An arginine on a strand, beside a group of hydrophobic side chains and a helical surface, distinguishes this site on a putative quinol monooxygenase from Alphaproteobacteria. The binder is a 65-residue miniprotein with two helices. All structures and binding effects here are computed, and none has been measured.

Target: MSAIVHVVAVLETKPGTRDAVLAAFADNLPAVLAEKGCLKYVPTVDTETSAAPYGPDTIVVIEEWETQGDLDAHAVAPHMAKFSQRIGDHIIGRRIHVMTQA

Starting binder: NNLPNMSPGGKIFIFETIIDVLERLVKQAEKSDDPDAKEKIKLYKLAIKLLKFLVKQAKKELKKQ

The predicted pose of the binder on its target:
């Protein structure tokens, strides 16, 4: 049994667009949660009191997938293409960190 | 599929995602004993090169906006 795949996806949004991107995440969430191997998919933002905030235009998506193959399939799923088209002009930076348990 | 009507930002996001997958598949094939591994690596790298070119064109379009 392979180890669970953990993902930290850091997205930087154009100023003023983060709420629109969060709405797109919310609309897409049922489809993502129904994907094979999706164990966790949680868009997050800073708490109001974070000592080391990412900032007001950042979304951090915390994910868990049963296998790398499941994550790869997620990346090219039709609902992710539709999601990407909806948000793509709002995104000015993205970093996707794929991690395994140490 | 609506690729010709997709915004520059949408293209960048999708193509960079596909590039990430292809780059991982190259690394996997480089460690594989698969007799087709060398051919797969060549095809993946060609696709990556094309997608990087398309990303560059989409970024130019985005700057015009």
């Amino acid at each position: 049994m392979s180890a669970i795949v953990h993902v930290v996806a850091v997205l930087e949004t154009k100023p003023g667009t983060r709420d629109a991107v969060l709405a797109a995440f919310a609309d897409n969430l049922p489809a993502v949660l129904a994907e094979k191997g999706c164990l966790k998919y949680v868009p997050t933002v800073d708490t109001e009191t974070s000592a080391a905030p990412y900032g007001p235009d950042t979304i951090v998506v915390i994910e868990e997938w049963e296998t790398q193959g499941d994550l790869d399939a997620h990346a090219v799923a039709p609902h992710m293409a539709k999601f990407s088209q909806r948000i793509g002009d709002h995104i000015i930076g993205r970093r996707i960190h794929v991690m395994t348990q140490a | 599929n609506n690729l010709p009507n997709m915004s520059p930002g949408g293209k960048i996001f999708i193509f960079e995602t596909i590039i990430d997958v292809l780059e991982r598949l190259v690394k996997q094939a480089e460690k594989s004993d698969d007799p087709d591994a060398k051919e797969k690596i060549k095809l993946y790298k060609l696709a990556i090169k094309l997608l990087k070119f398309l990303v560059k064109q989409a970024k130019k379009e985005l700057k015009k906006q």

Each candidate mutates the current lead, initially the starting binder, and is compared with it.

Q: What does F13Y do to the first-helix phenylalanine that packs against the target's Leu11, Ser84, Ile87, Ile91 and Arg94?

A: It is predicted to be harmless, and the lead is unchanged. Tyrosine loses Leu11, and binder Ile14 loses Ser84, but the ring keeps its other partners, which probably suffices.

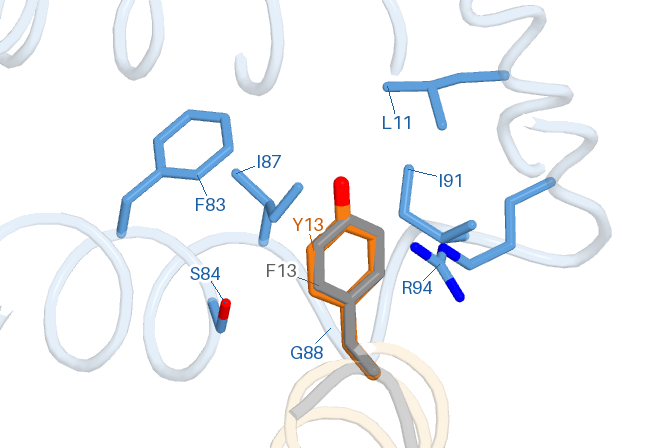
F13Y near target Leu11, Ile87 and Ile91, with the old side chain gray, the new orange and target residues blue. Here and below, any dashes link polar atoms that lie close in one sampled model; a bond that most other predictions lack is treated as absent in the text.

Q: How does L62Y fare on the second helix, where leucine only grazes target Asp89?

A: Affinity is expected to stay level, so the lead stands. Tyrosine packs against target Lys14 and Asp89, hydrogen bonding to the former and to the latter's backbone. These peripheral contacts apparently add little.

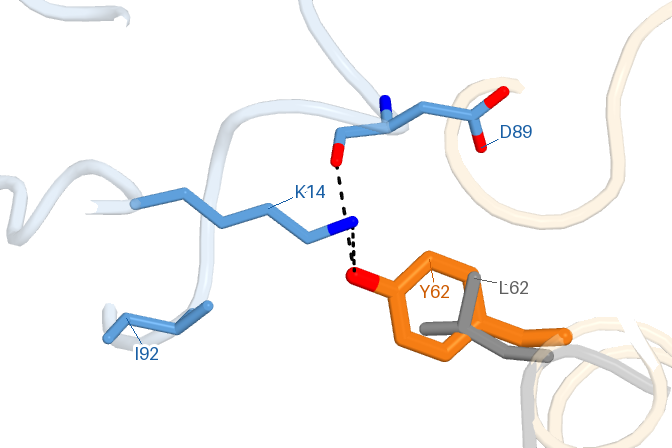
L62Y with target Lys14, Asp89 and Ile92.

Q: What about R24Q, replacing a first-helix arginine that touches target Gln68 and forms a salt bridge with Asp72?

A: This candidate is predicted to bind worse and is dropped. No reliable pose emerges, plausibly because the shorter, neutral glutamine cannot make the salt bridge.

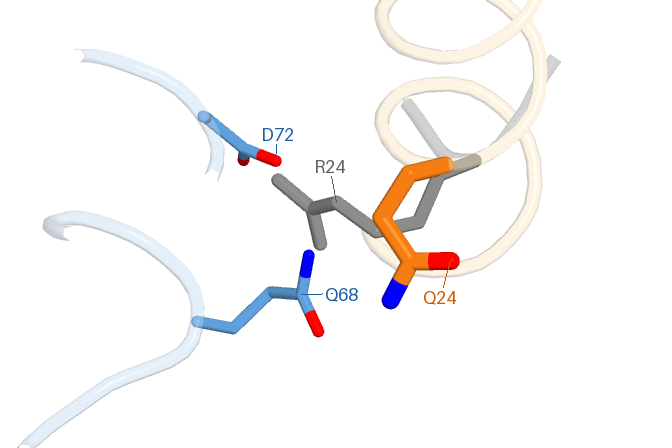
R24Q with target Gln68 and Asp72.

Q: What follows from E16Q, neutralizing a first-helix glutamate paired with target Arg94?

A: The mutation is predicted to be tolerated, without displacing the lead. Glutamine still rests against Arg94, and binder Asp20 may supply enough negative charge.

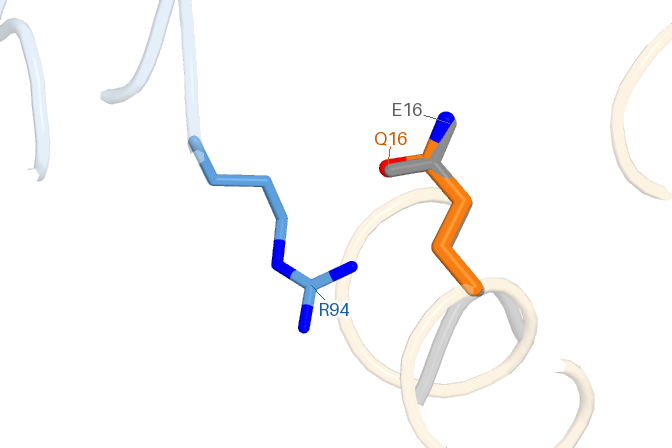
E16Q with target Arg94.

Q: How do G10V and L43A work together? Binder Gly10 skims target Ser84, Gln85, Gly88 and Asp89, while Leu43 has no lasting contact.

A: The pair is computed to be neutral and is not kept. Val10 packs against Gln85 and Gly88, and Ala43 stays clear. Binder Phe13 gains Gly88 and a backbone hydrogen bond to Arg94 but loses Leu11, while Met6 and Gly9 lose their contacts. Gains and losses may cancel.

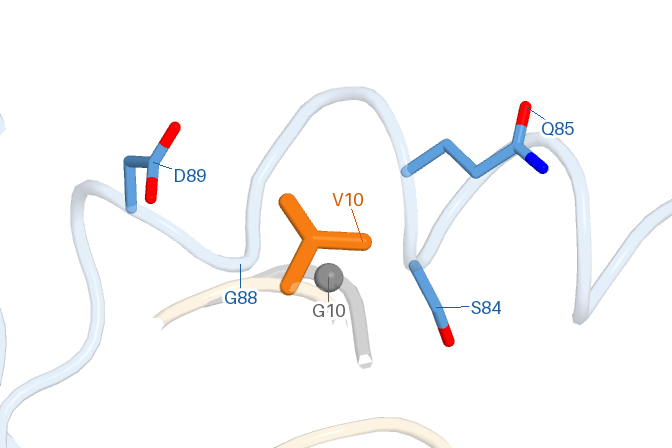
G10V with target Ser84, Gln85, Gly88 and Asp89.

Q: What if F13D and R24K replace the ring beside target Ile87 and Ile91 and the arginine paired with Asp72?

A: Together they are expected to reduce affinity, and both are discarded. The pose becomes uncertain. Lysine preserves the positive charge, whereas aspartate puts a charge among hydrophobic groups, a likely cost, though neither effect is isolated.

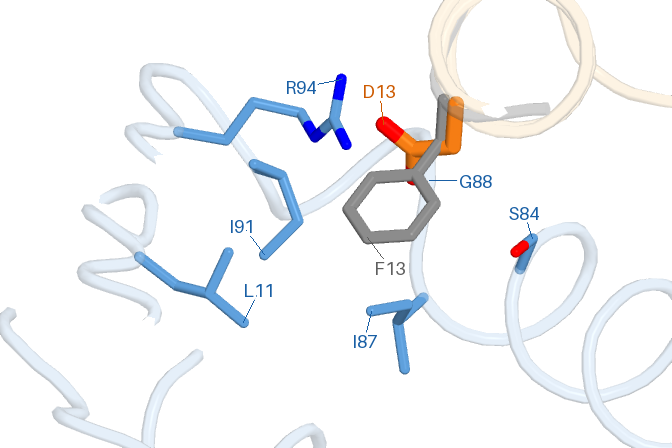
F13D laid onto the earlier design's pose, with target Leu11, Ile87 and Ile91.

Q: What happens with G9E, early in the first helix, where glycine's backbone hydrogen bonds to target Asp89?

A: It is predicted to be harmful, leaving no dependable pose, and glycine stays. Glutamate may both crowd and repel Asp89.

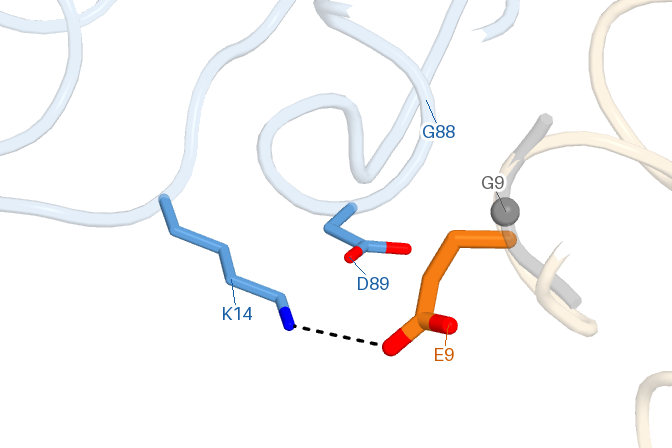
G9E with target Lys14, Gly88 and Asp89.

Q: How does F13N affect the spot where phenylalanine meets target Leu11, Ile87 and Ile91?

A: The change is computed to be unfavorable and is set aside. No convincing complex forms in the model, presumably because a small polar amide cannot cover this hydrophobic patch.

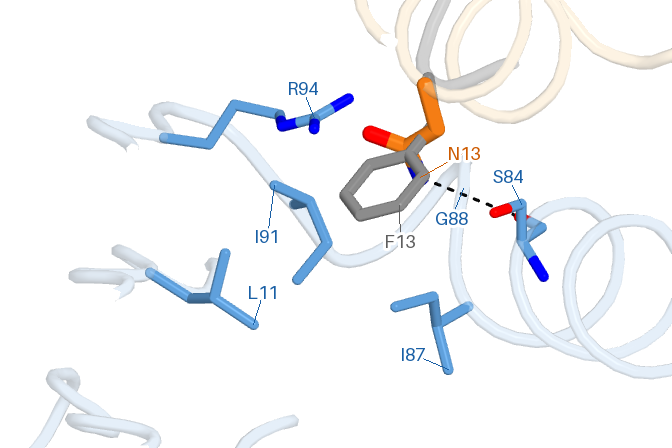
F13N with target Leu11, Ile87, Ile91 and Arg94.

Q: What comes of M6N and G9Q, altering a loop methionine lying on target Gln85 and the glycine bonded to Asp89?

A: Worse binding is predicted, with no trustworthy pose, so the lead holds. Even an uncharged side chain may crowd position 9, but losing methionine could also contribute.

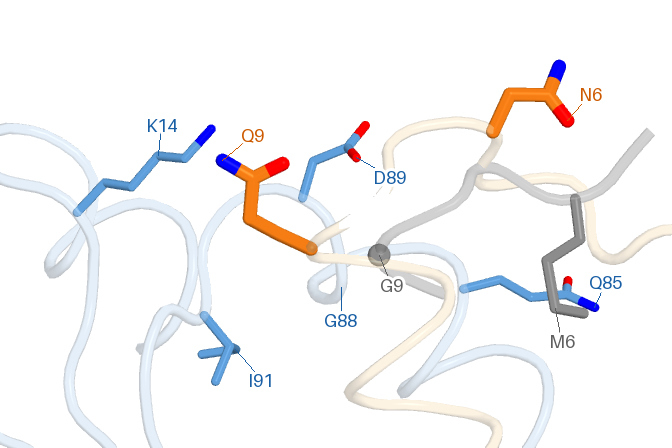
M6N and G9Q with target Gln85, Gly88 and Asp89.

Q: What does R24P do in place of the arginine that reaches target Gln68 and Asp72?

A: Proline is predicted to be damaging and is rejected. The binder has no well-defined placement, probably because proline removes the salt bridge and may also distort the helix.

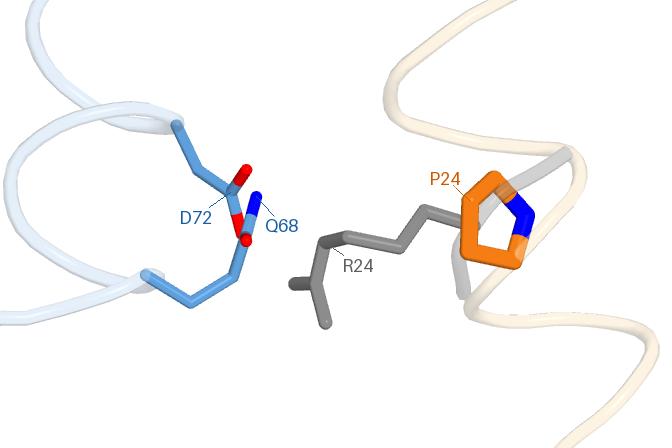
R24P with target Gln68 and Asp72.

Q: How does T17N play out mid-helix, where threonine touches target Ala75 and hydrogen bonds to Arg94?

A: It is expected to enhance affinity greatly and becomes the current lead. Asparagine keeps both interactions and adds a hydrogen bond to Ala75's backbone. Its amide, both donor and acceptor, seems suited to spanning the target's helix and strand.

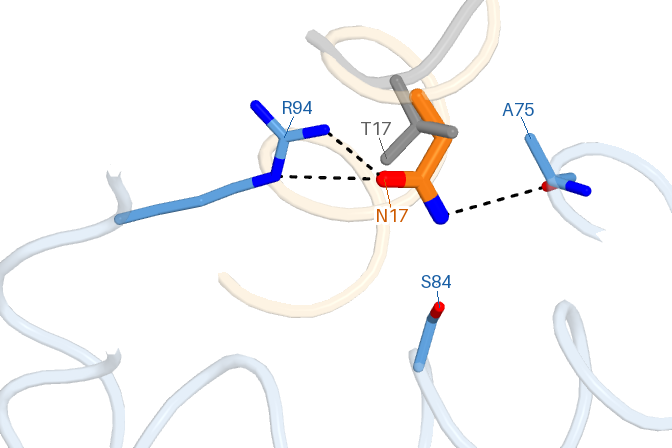
T17N with target Ala75, Ser84 and Arg94.

Q: What about F13Y with V21E, changing the ring at the hydrophobic patch and a valine resting on target Asp72?

A: This candidate is predicted to bind far worse, lacks a reliable pose and is dropped. Tyrosine alone was tolerated in the starting binder, so suspicion falls on repulsion between Glu21 and Asp72, although V21E is not tested separately.

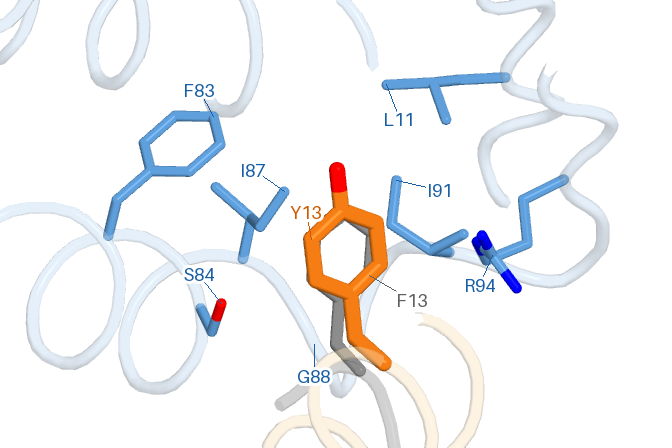
F13Y with target Leu11, Ile87, Ile91 and Arg94.

Q: What results from S7K and F13H, replacing a loop serine hydrogen bonded to target Asp89 and the phenylalanine on the hydrophobic patch?

A: The combination is computed to be strongly unfavorable, and the lead remains. Lys7 touches Asp89 without the hydrogen bond, while the smaller, more polar His13 retains only Ser84 and Ile87. Either loss could matter.

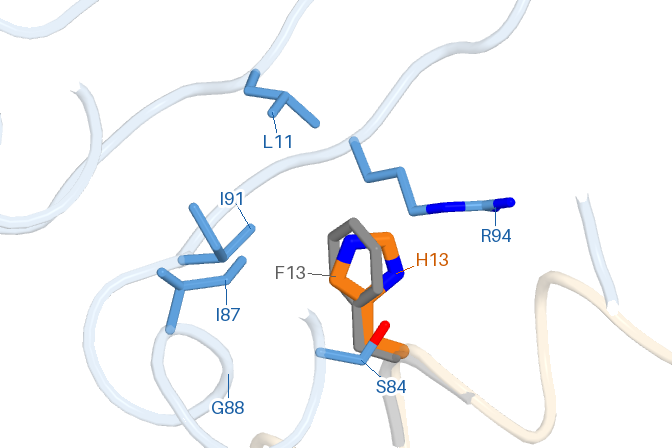
F13H with target Leu11, Ser84, Ile87 and Ile91.

Q: How does G9Y fare, putting a ring where glycine's backbone bonds to target Asp89?

A: It is predicted to be very harmful and is not kept. Tyrosine packs against target Lys14, Asp89 and Ile92, and binder Ser7 and Gly10 gain backbone hydrogen bonds. However, binder Phe13 loses Leu11, Ile14 loses Ala81, and Asn17 loses its bond to Ala75, suggesting that the bulk shifts the helix.

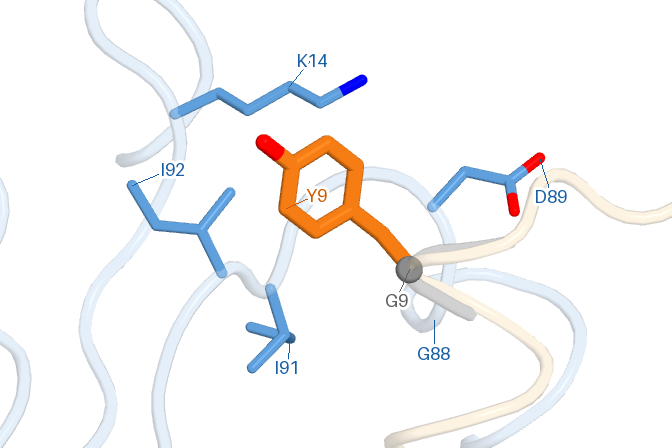
G9Y with target Lys14, Asp89 and Ile92, the old binder laid onto the new pose.

Q: What is the effect of I14L, where the binder's isoleucine packs against target Ala81 and Ser84?

A: Leucine is predicted to be advantageous, making this the current lead. It touches only Ala81. Binder Glu16 gains a backbone hydrogen bond to Arg94, while Asn17 loses its Ala75 contacts. These shifts do not clearly explain the gain, though leucine's greater preference for helices may help.

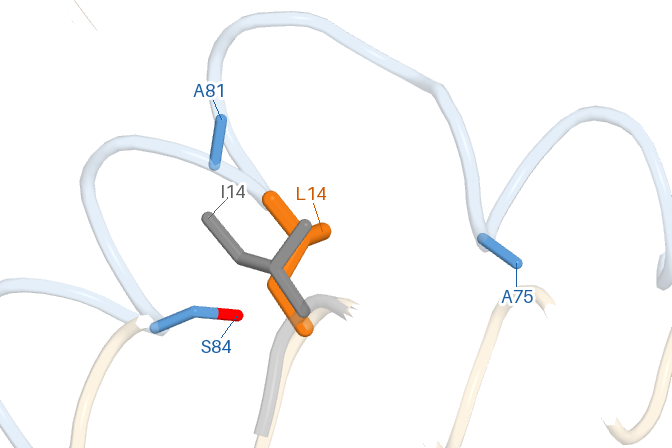
I14L with target Ala75, Ala81 and Ser84.

Q: What about Q57K, at a second-helix glutamine with no persistent target contact?

A: No change in affinity is expected, and the lead stands. Lysine also stays off the target, which likely explains the indifference.

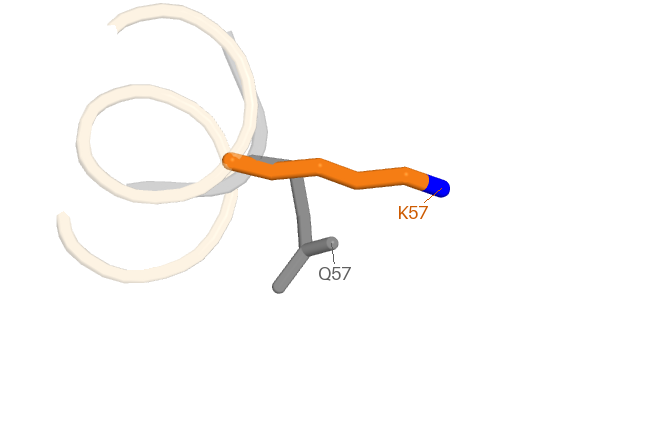
Q57K, with no target residue close enough to draw.

Q: What does D20E do, lengthening the first-helix aspartate that forms a salt bridge with target Arg94?

A: Much worse binding is predicted, so aspartate stays. The salt bridge survives and binder Arg24 gains packing with Gln68, but Glu16 loses its backbone bond to Arg94. The extra carbon may disturb the geometry around that arginine, though the contacts hardly account for so large a drop.

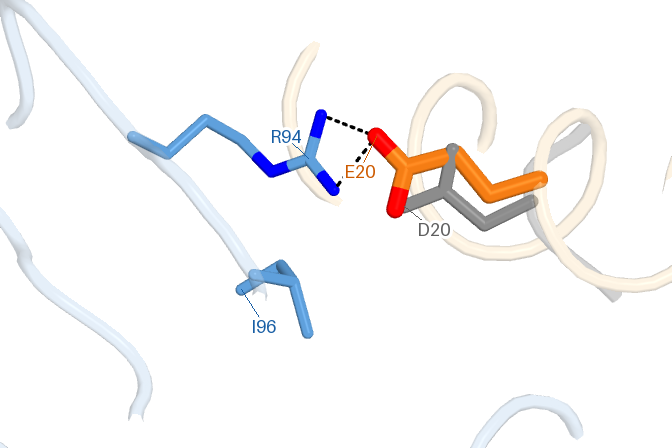
D20E with target Arg94 and Ile96.

Q: How do L25K and A58L fare, when binder Leu25 just brushes target Asp72 and Ala58 has no regular contact?

A: The pair is predicted to be helpful and becomes the current lead. Lys25 only grazes Gln68 and Asp72, and Leu58 stays off the target, but binder Arg24 now packs against Gln68 and Leu71. Positive charge near Asp72 or firmer packing within the binder could be responsible; neither mutation can be credited alone.

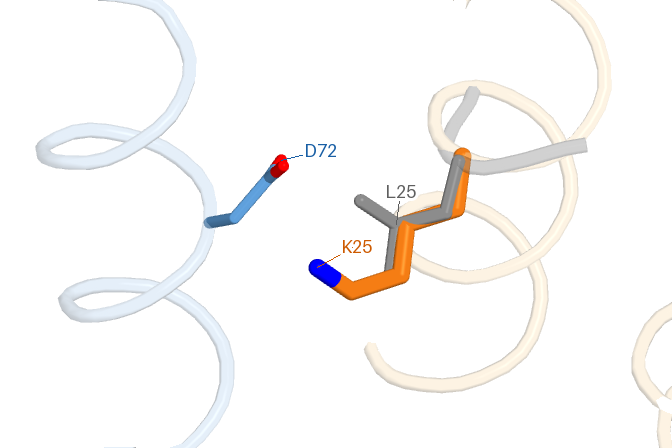
L25K with target Asp72.

Q: What happens with N5D and L62E, at loop and second-helix positions lacking stable target contacts in this lead?

A: They are computed to be neutral and are not carried forward. Asp5 skims target Gln85, and Glu62 approaches the like-charged Asp89, where solvent may soften any repulsion.

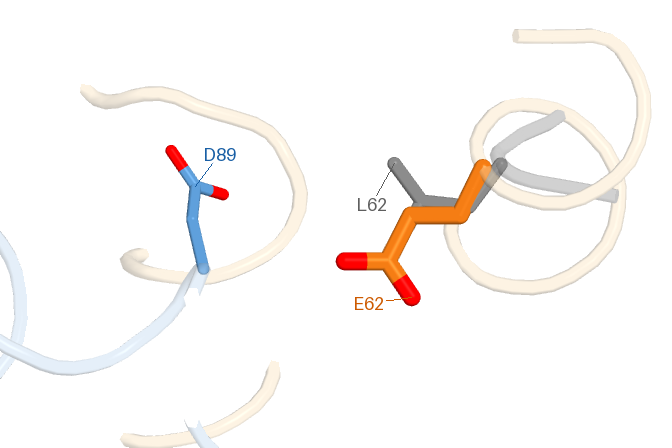
L62E with target Asp89.

The best design carries I14L, T17N, L25K and A58L. It is predicted to bind far better than the starting binder, with a confidently modelled interface.

Final binder: NNLPNMSPGGKIFLFENIIDVLERKVKQAEKSDDPDAKEKIKLYKLAIKLLKFLVKQLKKELKKQ

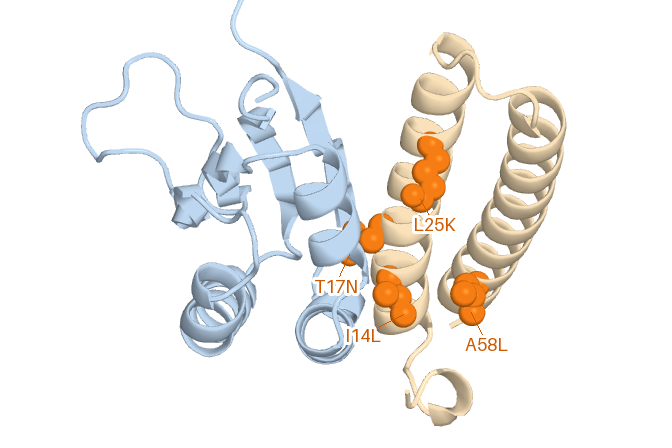
The final complex, with the target pale blue, the binder pale orange and side chains differing from the start as orange spheres.

The predictions favor a binder whose first helix carries the interface. Position 13 wants a large aromatic ring against target Leu11, Ile87 and Ile91, and position 14 prefers leucine beside Ala81. Target Arg94 is best met by binder Asn17 and the short Asp20, while the charge at 16 appears dispensable. Around target Asp72, the predictions favor Arg24, an uncharged Val21 and possibly Lys25, which arrived together with Leu58. Near target Asp89, they favor keeping binder Ser7 and leaving position 9 as glycine.

They argue against side chains at 9, small polar residues at 13, a longer acid at 20, glutamine or proline at 24, and probably negative charge at 21. Added contacts at the rim, as at position 62, bring no predicted gain by themselves.